# Fitting a helical minibinder to a lipocalin surface

How does a small helical protein grip a surface that is partly greasy and partly charged? Our target, a lipocalin family protein from Hymenobacter, poses this problem. Its strands mix hydrophobic side chains with arginines and small polar groups, and its loops add nonpolar patches and an aspartate. A binder has to cover the greasy parts without leaving buried polar groups short of partners.

Target sequence: MKNLFLVSVLSATLFSCQKEGVAQAELNDYPQTWRLVKMTGQFPASVTTGSALPWQETLAFRADSTFTKTRKQGDQKAETTGTFSLRRNADRQSVILTYPSKQELVNNCVASPKETLIFNADTLVSSALACDGPRLEYKLAQ

Starting binder, 64 residues: SLLKEFKETMTLTVKLLREIGFSKEEMVEKLYELAKGYTEILKNSPEYEEFVEFFIEIVNKVLN

Modelled complex:
């Protein structure tokens, strides 16, 4: 008697719960654009906002799991598109960006082309403080 | 594990610095110094993403 296989069915049902939608802004109504609103340098007293920001930056998220980051500094514009995924661990919800390459737009402390952002109320937060880079805070722009 | 040790160390550090009367900014600076050492060790580890998530979260909690 050939067995049906019991085992494989069980493993498919253990995906994480993605229905956390309790609190804050969520990546569930695409497209969404988030705008850089606050930058903190190595010292917290080095906070910049609004027109004092050293550059303007947006993150656009789309339903096909792609993102586009656009950074404008003076007359210079840098733009890249990659993929994102959502991750949840207990009360923490995060967004993992995967860029096509390690590049200046990647806000991380490693050679990997990945960036982690954490939801904090109505903001997304990315940090490279552990390697003297900035902490970046974004708000939904619609 | 090293990640568990990091989490416990960061949590204890916040508690102790708050009791001593460090400002939010001073506490973040100390957490940042600690995270630099762990970054060099964990950067090629499968635990790296959770390390980054925890670091961002604990700093958020201090600043909130």
């Amino acid at each position: 008697m050939k067995n049906l296989f019991l085992v494989s069915v069980l493993s498919a049902t253990l995906f994480s719960c993605q229905k956390e939608g309790v609190a804050q802004a969520e990546l569930n109504d695409y497209p969404q654009t988030w705008r850089l609103v606050k930058m903190t340098g190595q010292f917290p007293a080095s906070v910049t906002t609004g027109s004092a920001l050293p550059w303007q930056e947006t993150l656009a998220f789309r339903a096909d799991s792609t993102f586009t980051k656009t950074r404008k500094q003076g007359d210079q514009k840098a733009e890249t598109t990659g993929t994102f995924s959502l991750r949840r661990n207990a009360d923490r919800q995060s967004v993992i960006l995967t860029y096509p390459s390690k590049q200046e737009l990647v806000n991380n402390c490693v050679a990997s082309p990945k960036e982690t952002l954490i939801f904090n109320a109505d903001t997304l937060v990315s940090s490279a403080l552990a390697c003297d880079g900035p902490r970046l805070e974004y708000k939904l722009a619609q | 594990s090293l990640l568990k040790e990091f989490k416990e160390t960061m949590t204890l550090t916040v508690k102790l610095l708050r009791e001593i009367g460090f400002s939010k900014e001073e506490m973040v600076e100390k957490l940042y110094e600690l995270a630099k050492g762990y970054t060099e060790i964990l950067k090629n580890s499968p635990e790296y993403e959770e390390f980054v998530e925890f670091f961002i979260e604990i700093v958020n909690k201090v600043l909130n």

All structures and outcomes here come from a structure prediction model, and real binding may differ.

At the start, the binder's helix 2 lies against the target's loops, around Q42, L129, A130 and D132. Helix 3 crosses the strands, from target R87 and R92 toward N120 and R135. Each candidate carries one substitution and is compared with the parent, the best design so far.

## 1. T39M

Problem: What happens when T39M puts a longer, nonpolar side chain on helix 2?

Solution: The candidate ranks higher and becomes the parent. Threonine only grazes target C109 and A130, whereas methionine packs against both, probably because it has the reach to cover this nonpolar patch. Salt bridges shift too: binder E50 gains one with target R92, and binder E49 loses one with target K114.

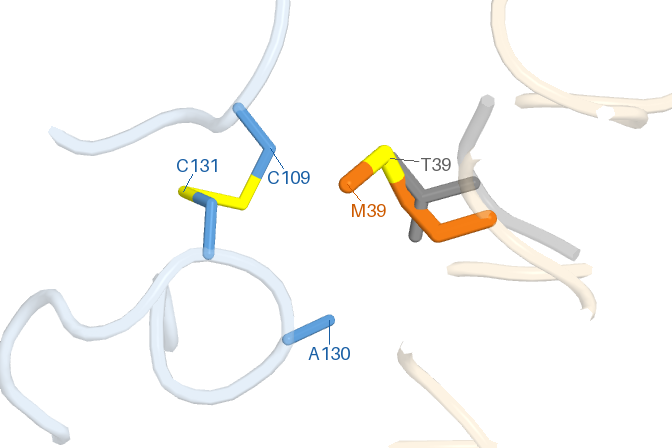
T39M beside target C109, A130 and C131, with the old side chain in gray, the new one in orange and target residues in blue. Dashes in these pictures mark polar contacts in a single prediction; a bond that most other predictions lack is treated as absent in the text.

## 2. E29K

Problem: How does helix 2 take the charge reversal E29K?

Solution: Predicted affinity decreases sharply. Glutamate brushes target Q42, F43 and P44, and lysine brushes only Q42. Farther off, binder E50 loses its bridge to target R92, and binder E53 stops packing on target T116. The small local change does not readily explain so large a drop.

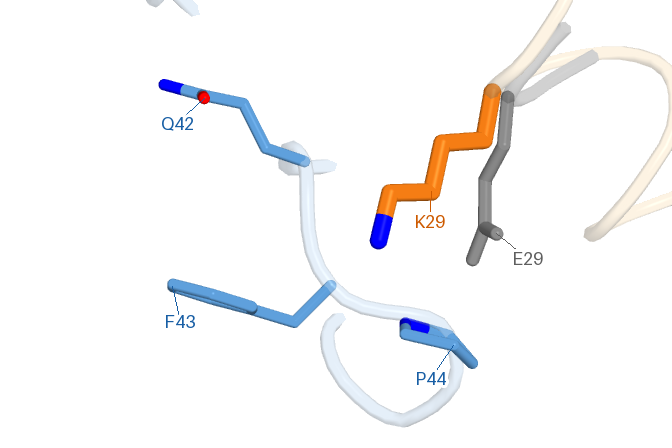
E29K with target Q42, F43 and P44.

## 3. Y48I

Problem: Can Y48I replace an aromatic ring on helix 3 with a branched aliphatic group?

Solution: The candidate ranks far lower. Tyrosine packs against target V110, but with isoleucine the model finds no reliable binding arrangement, so its contacts cannot be read. Hydrophobic character alone appears insufficient here.

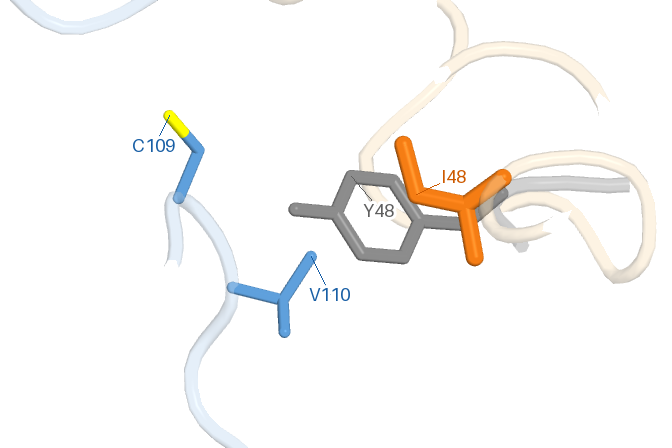
Y48I with target C109 and V110.

## 4. V28R

Problem: What does V28R, which adds length and positive charge, do on helix 2?

Solution: It is predicted to be strongly deleterious. Valine sits lightly against target L129, while arginine skims target T40, F43 and P44 instead. Binder F55 also loses its packing on L129, and binder E50 lets go of target N89 and R92, although binder E53 and E57 gain packing on target arginines. A large charged group may disturb the fit around L129.

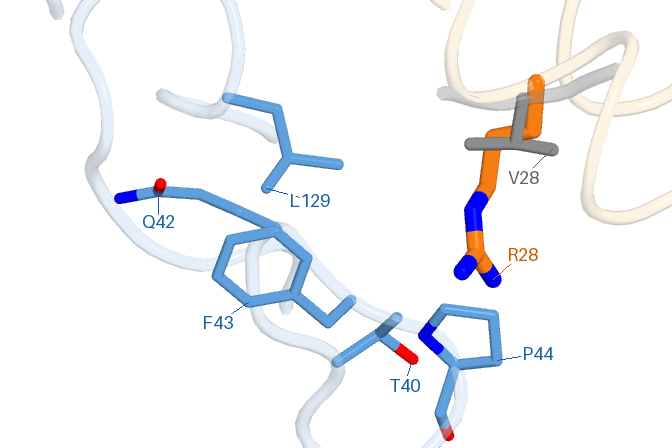
V28R with target T40, F43, P44 and L129.

## 5. Y32L

Problem: Does leucine serve in place of tyrosine on helix 2, as in Y32L?

Solution: The substitution is expected to reduce affinity greatly. Tyrosine hydrogen-bonds to target Q42 and D132 and packs against Q42, L129 and A130. Leucine keeps only the L129 contact. This mixed pocket seems to suit a broad ring with a polar tip.

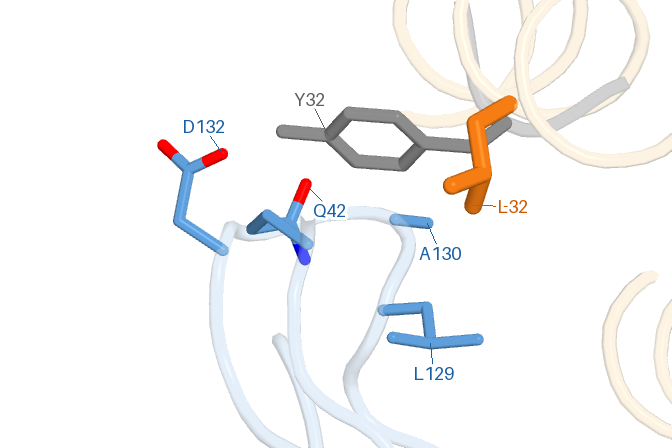
Y32L with target Q42, L129, A130 and D132.

## 6. N60R

Problem: What follows when N60R places a long cation near the end of helix 3?

Solution: The candidate ranks far below the parent. Asparagine packs on target N120 and hydrogen-bonds to target R135. Arginine finds no lasting partner, and the binder docks differently. Its bulk and repulsion from R135 are plausible causes.

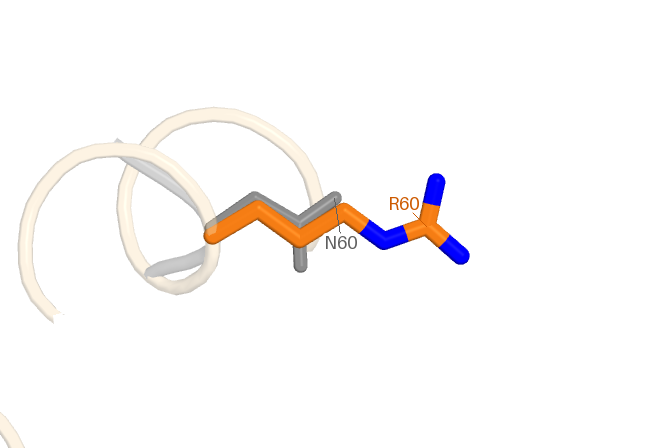
N60R, with the old binder laid onto the new pose and no target residue close enough to be drawn.

## 7. N60Q

Problem: What about N60Q, which keeps the amide and adds one methylene?

Solution: Predicted affinity falls steeply. Glutamine retains both the packing on target N120 and the hydrogen bond to target R135, while binder E49 loses a salt bridge with target R87. The contacts offer little explanation, though the longer side chain may fit less comfortably.

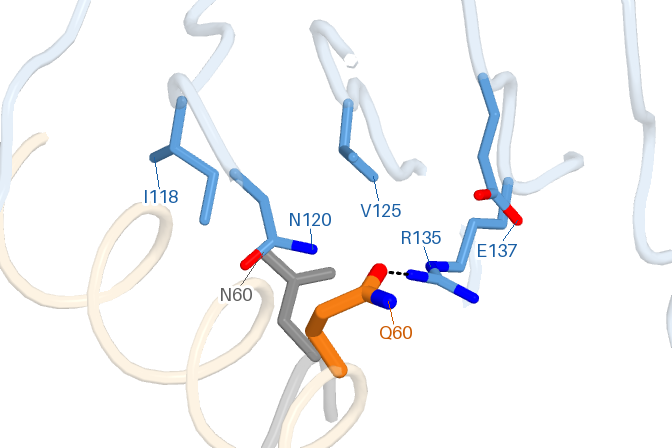
N60Q with target N120, V125, R135 and E137.

## 8. V52N

Problem: How does V52N, a change from nonpolar to polar, fare on helix 3?

Solution: It is predicted to be beneficial, and this candidate becomes the parent, carrying M39 and N52. Valine packs on target T116, whereas asparagine only lightly touches T116 and S127. Binder E49 gains a hydrogen bond to T116, and binder E50 loses one to target N89. An amide may suit these hydroxyl-bearing neighbors, but it forms no direct hydrogen bond, so the reason is uncertain.

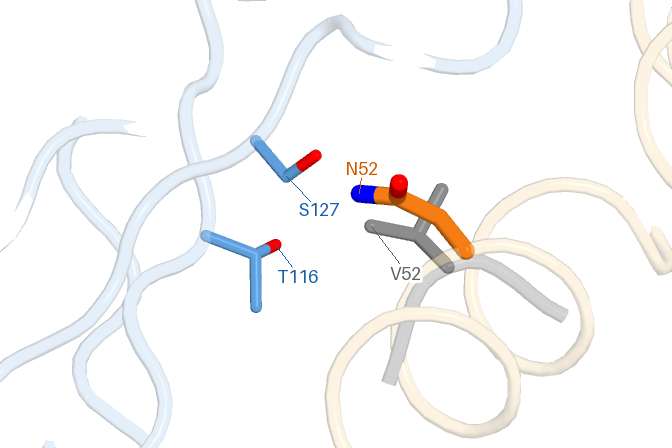
V52N with target T116 and S127.

## 9. E29K

Problem: What does E29K do with N52 in place?

Solution: This time it is predicted to be neutral, and the parent stays. Glutamate has no persistent target contact in this parent, and lysine just grazes target F43. The contrast with candidate 2 suggests that a peripheral substitution's effect can depend on the rest of the design.

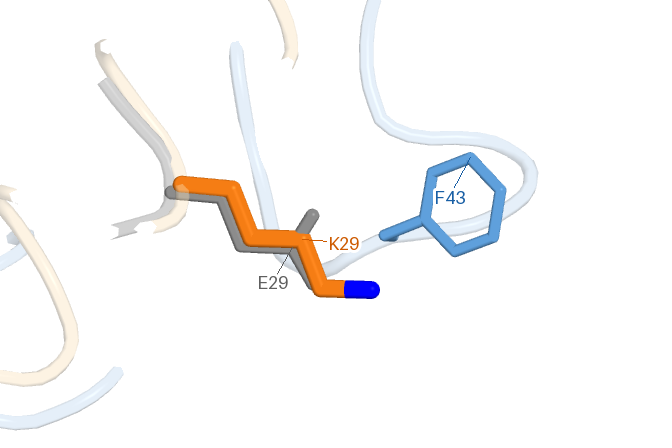
E29K with target F43.

## 10. N60E

Problem: How does a negative charge at position 60, through N60E, compare with the amide?

Solution: The candidate ranks lower. Glutamate turns the hydrogen bond with target R135 into a salt bridge, hydrogen-bonds to target N120 and packs on target V125. However, it lies near the like charge of target E137, and binder N64 loses its hydrogen bond to N120. These costs may outweigh the new bridge.

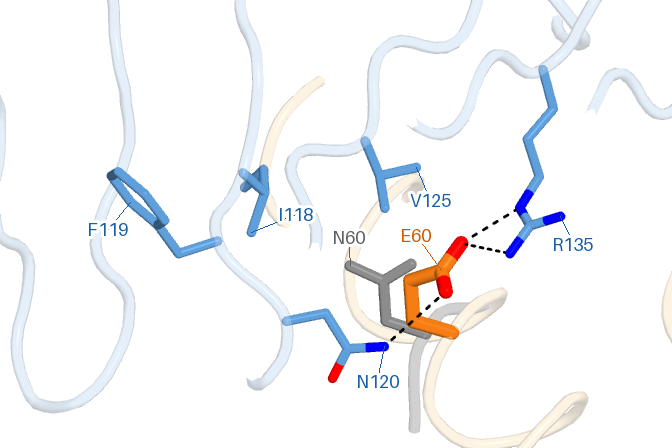
N60E with target N120, V125 and R135.

## 11. E53M

Problem: What happens when E53M removes a charge from the middle of helix 3?

Solution: A large loss of affinity is predicted. Glutamate forms salt bridges with target R87 and R92 and packs against R92, T116 and I118. Methionine keeps the T116 and I118 packing but cannot pair with the arginines, which probably accounts for the loss.

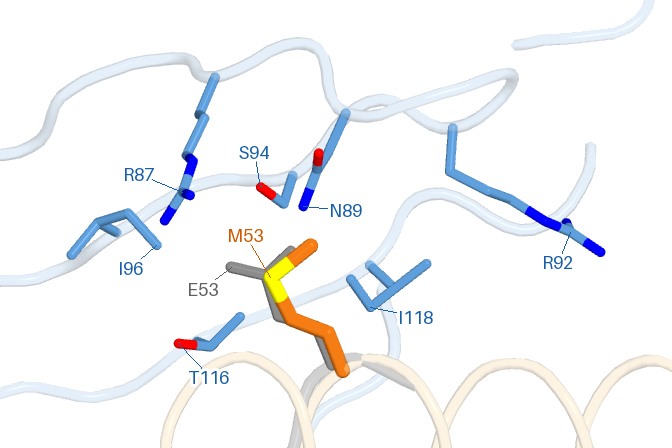
E53M with target R87, R92, T116 and I118.

## 12. Y48F

Problem: What is the effect of Y48F, which keeps the ring and drops the hydroxyl?

Solution: It ranks much lower. Phenylalanine packs on target V110 as tyrosine does, while binder Y32 loses its hydrogen bond to target Q42. Together with Y48I, this points to a preference for tyrosine itself, although no target contact reveals a role for the hydroxyl.

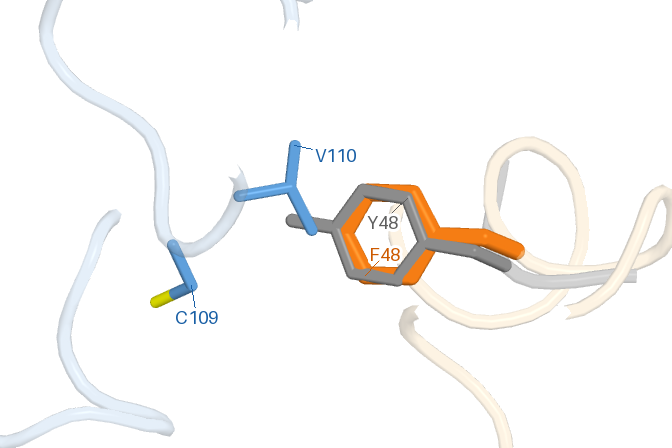
Y48F with target C109 and V110.

## 13. N60D

Problem: How does N60D, an acid of asparagine's size, perform?

Solution: Predicted affinity decreases. Aspartate hydrogen-bonds to target N120 and forms a salt bridge with target R135. As with glutamate, though, target E137 is close and binder N64 loses its bond to N120. Binder E25 and E29 gain contacts with target A45, yet the charge again appears to cost more than it earns.

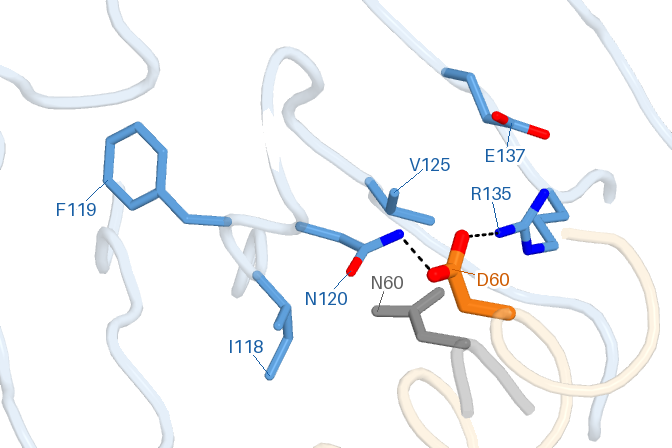
N60D with target N120, R135 and E137.

## 14. N60L

Problem: And if N60L makes this position purely hydrophobic?

Solution: The substitution is expected to reduce affinity sharply. Leucine packs on target N120 and V125 but cannot hydrogen-bond to target R135, and binder N64 again loses its bond to N120. Extra packing seems a poor trade for the short amide.

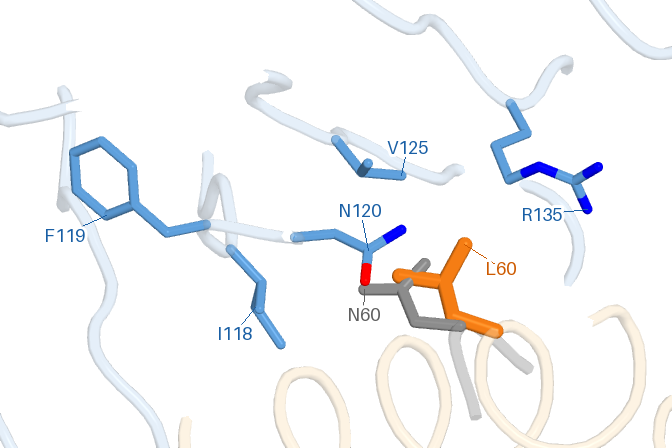
N60L with target N120, V125 and R135.

## 15. E50I

Problem: What comes of E50I, which swaps an acid on helix 3 for a branched hydrocarbon?

Solution: The candidate ranks far lower. Glutamate forms a salt bridge with target R92, while isoleucine makes no consistent contact. Binder Y48 gains packing on target C109, and binder N52 hydrogen-bonds to the backbone of target S127, but these apparently cannot replace the charge pair.

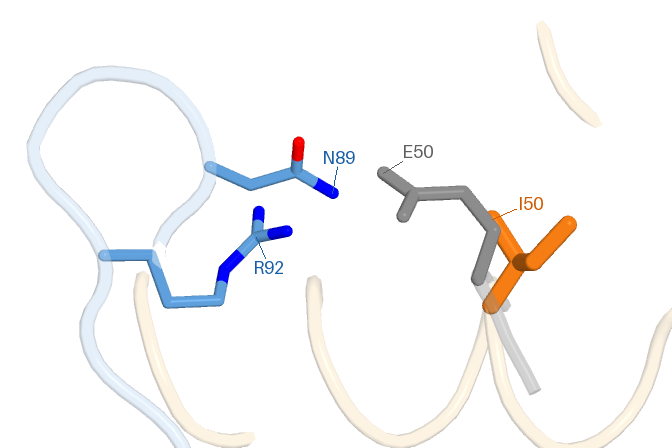
E50I with target N89 and R92.

## 16. E53F

Problem: Does an aromatic ring suit position 53, as in E53F?

Solution: It is predicted to be strongly deleterious. Phenylalanine packs on target R92, S94 and I118, but the salt bridges to R87 and R92 disappear, as does binder E49's hydrogen bond to target T116. As with methionine, packing seems unable to stand in for the carboxylate.

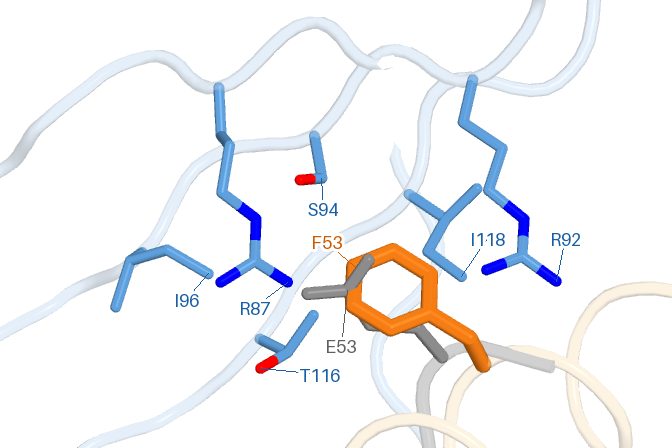
E53F with target R87, R92, S94 and I118.

## 17. E49D

Problem: What changes when E49D shortens an acid on helix 3?

Solution: Predicted affinity is essentially unchanged, and the parent stays. Aspartate gives up the hydrogen bond to target T116 and merely brushes target R87. Binder Y32 also loses its bond to target Q42, so that loss alone is unlikely to explain the drops in other candidates.

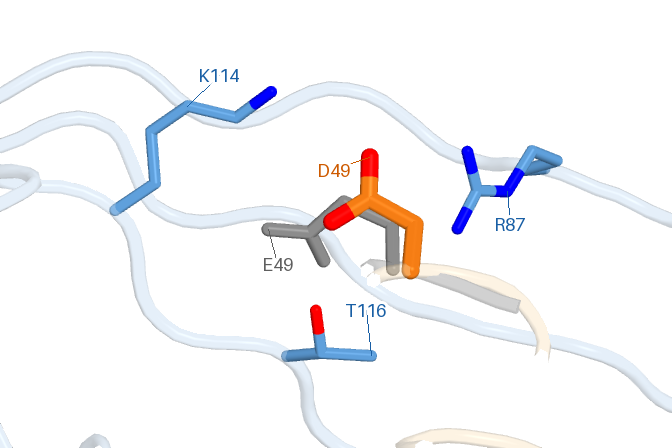
E49D with target R87, K114 and T116.

## What this target wants

The best design is candidate 8, which combines T39M and V52N. It ranks far higher than the starting binder, and its interface is predicted with confidence.

Final sequence: SLLKEFKETMTLTVKLLREIGFSKEEMVEKLYELAKGYMEILKNSPEYEEFNEFFIEIVNKVLN

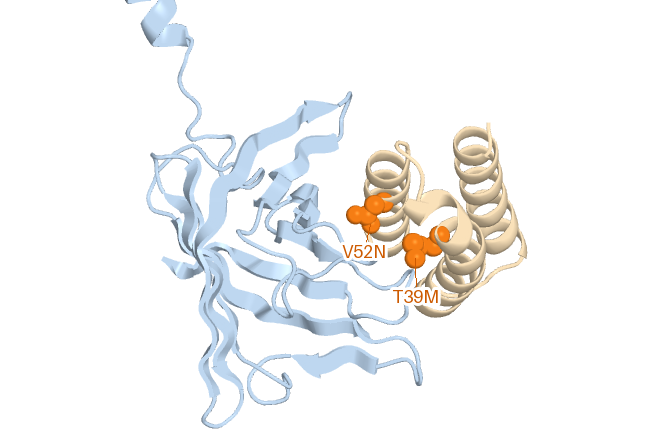
The final complex, with the target in pale blue, the binder in pale orange and side chains that differ from the start as orange spheres.

Against the target's loops, the predictions favor tyrosine at binder position 32, where it both packs and hydrogen-bonds, methionine at 39 to cover C109 and A130, and tyrosine at 48 against V110. Along the strands, they favor glutamate at 50 and 53 to pair with the target's arginines, asparagine over valine at 52, and a short, neutral amide at 60 beside N120 and R135.

Other binder residues support the modelled interface but are untested. K36 and E57 pair with target D132 and R92, F55, I56 and V59 supply packing, and N64 hydrogen-bonds to target N120. Position 49 tolerates a shorter acid, while lysine at 29 offers no predicted gain.

The predictions argue against arginine at 28, against trading either tyrosine for a purely nonpolar side chain, against hydrophobic replacements at 50 and 53, and against added length, charge or grease at 60.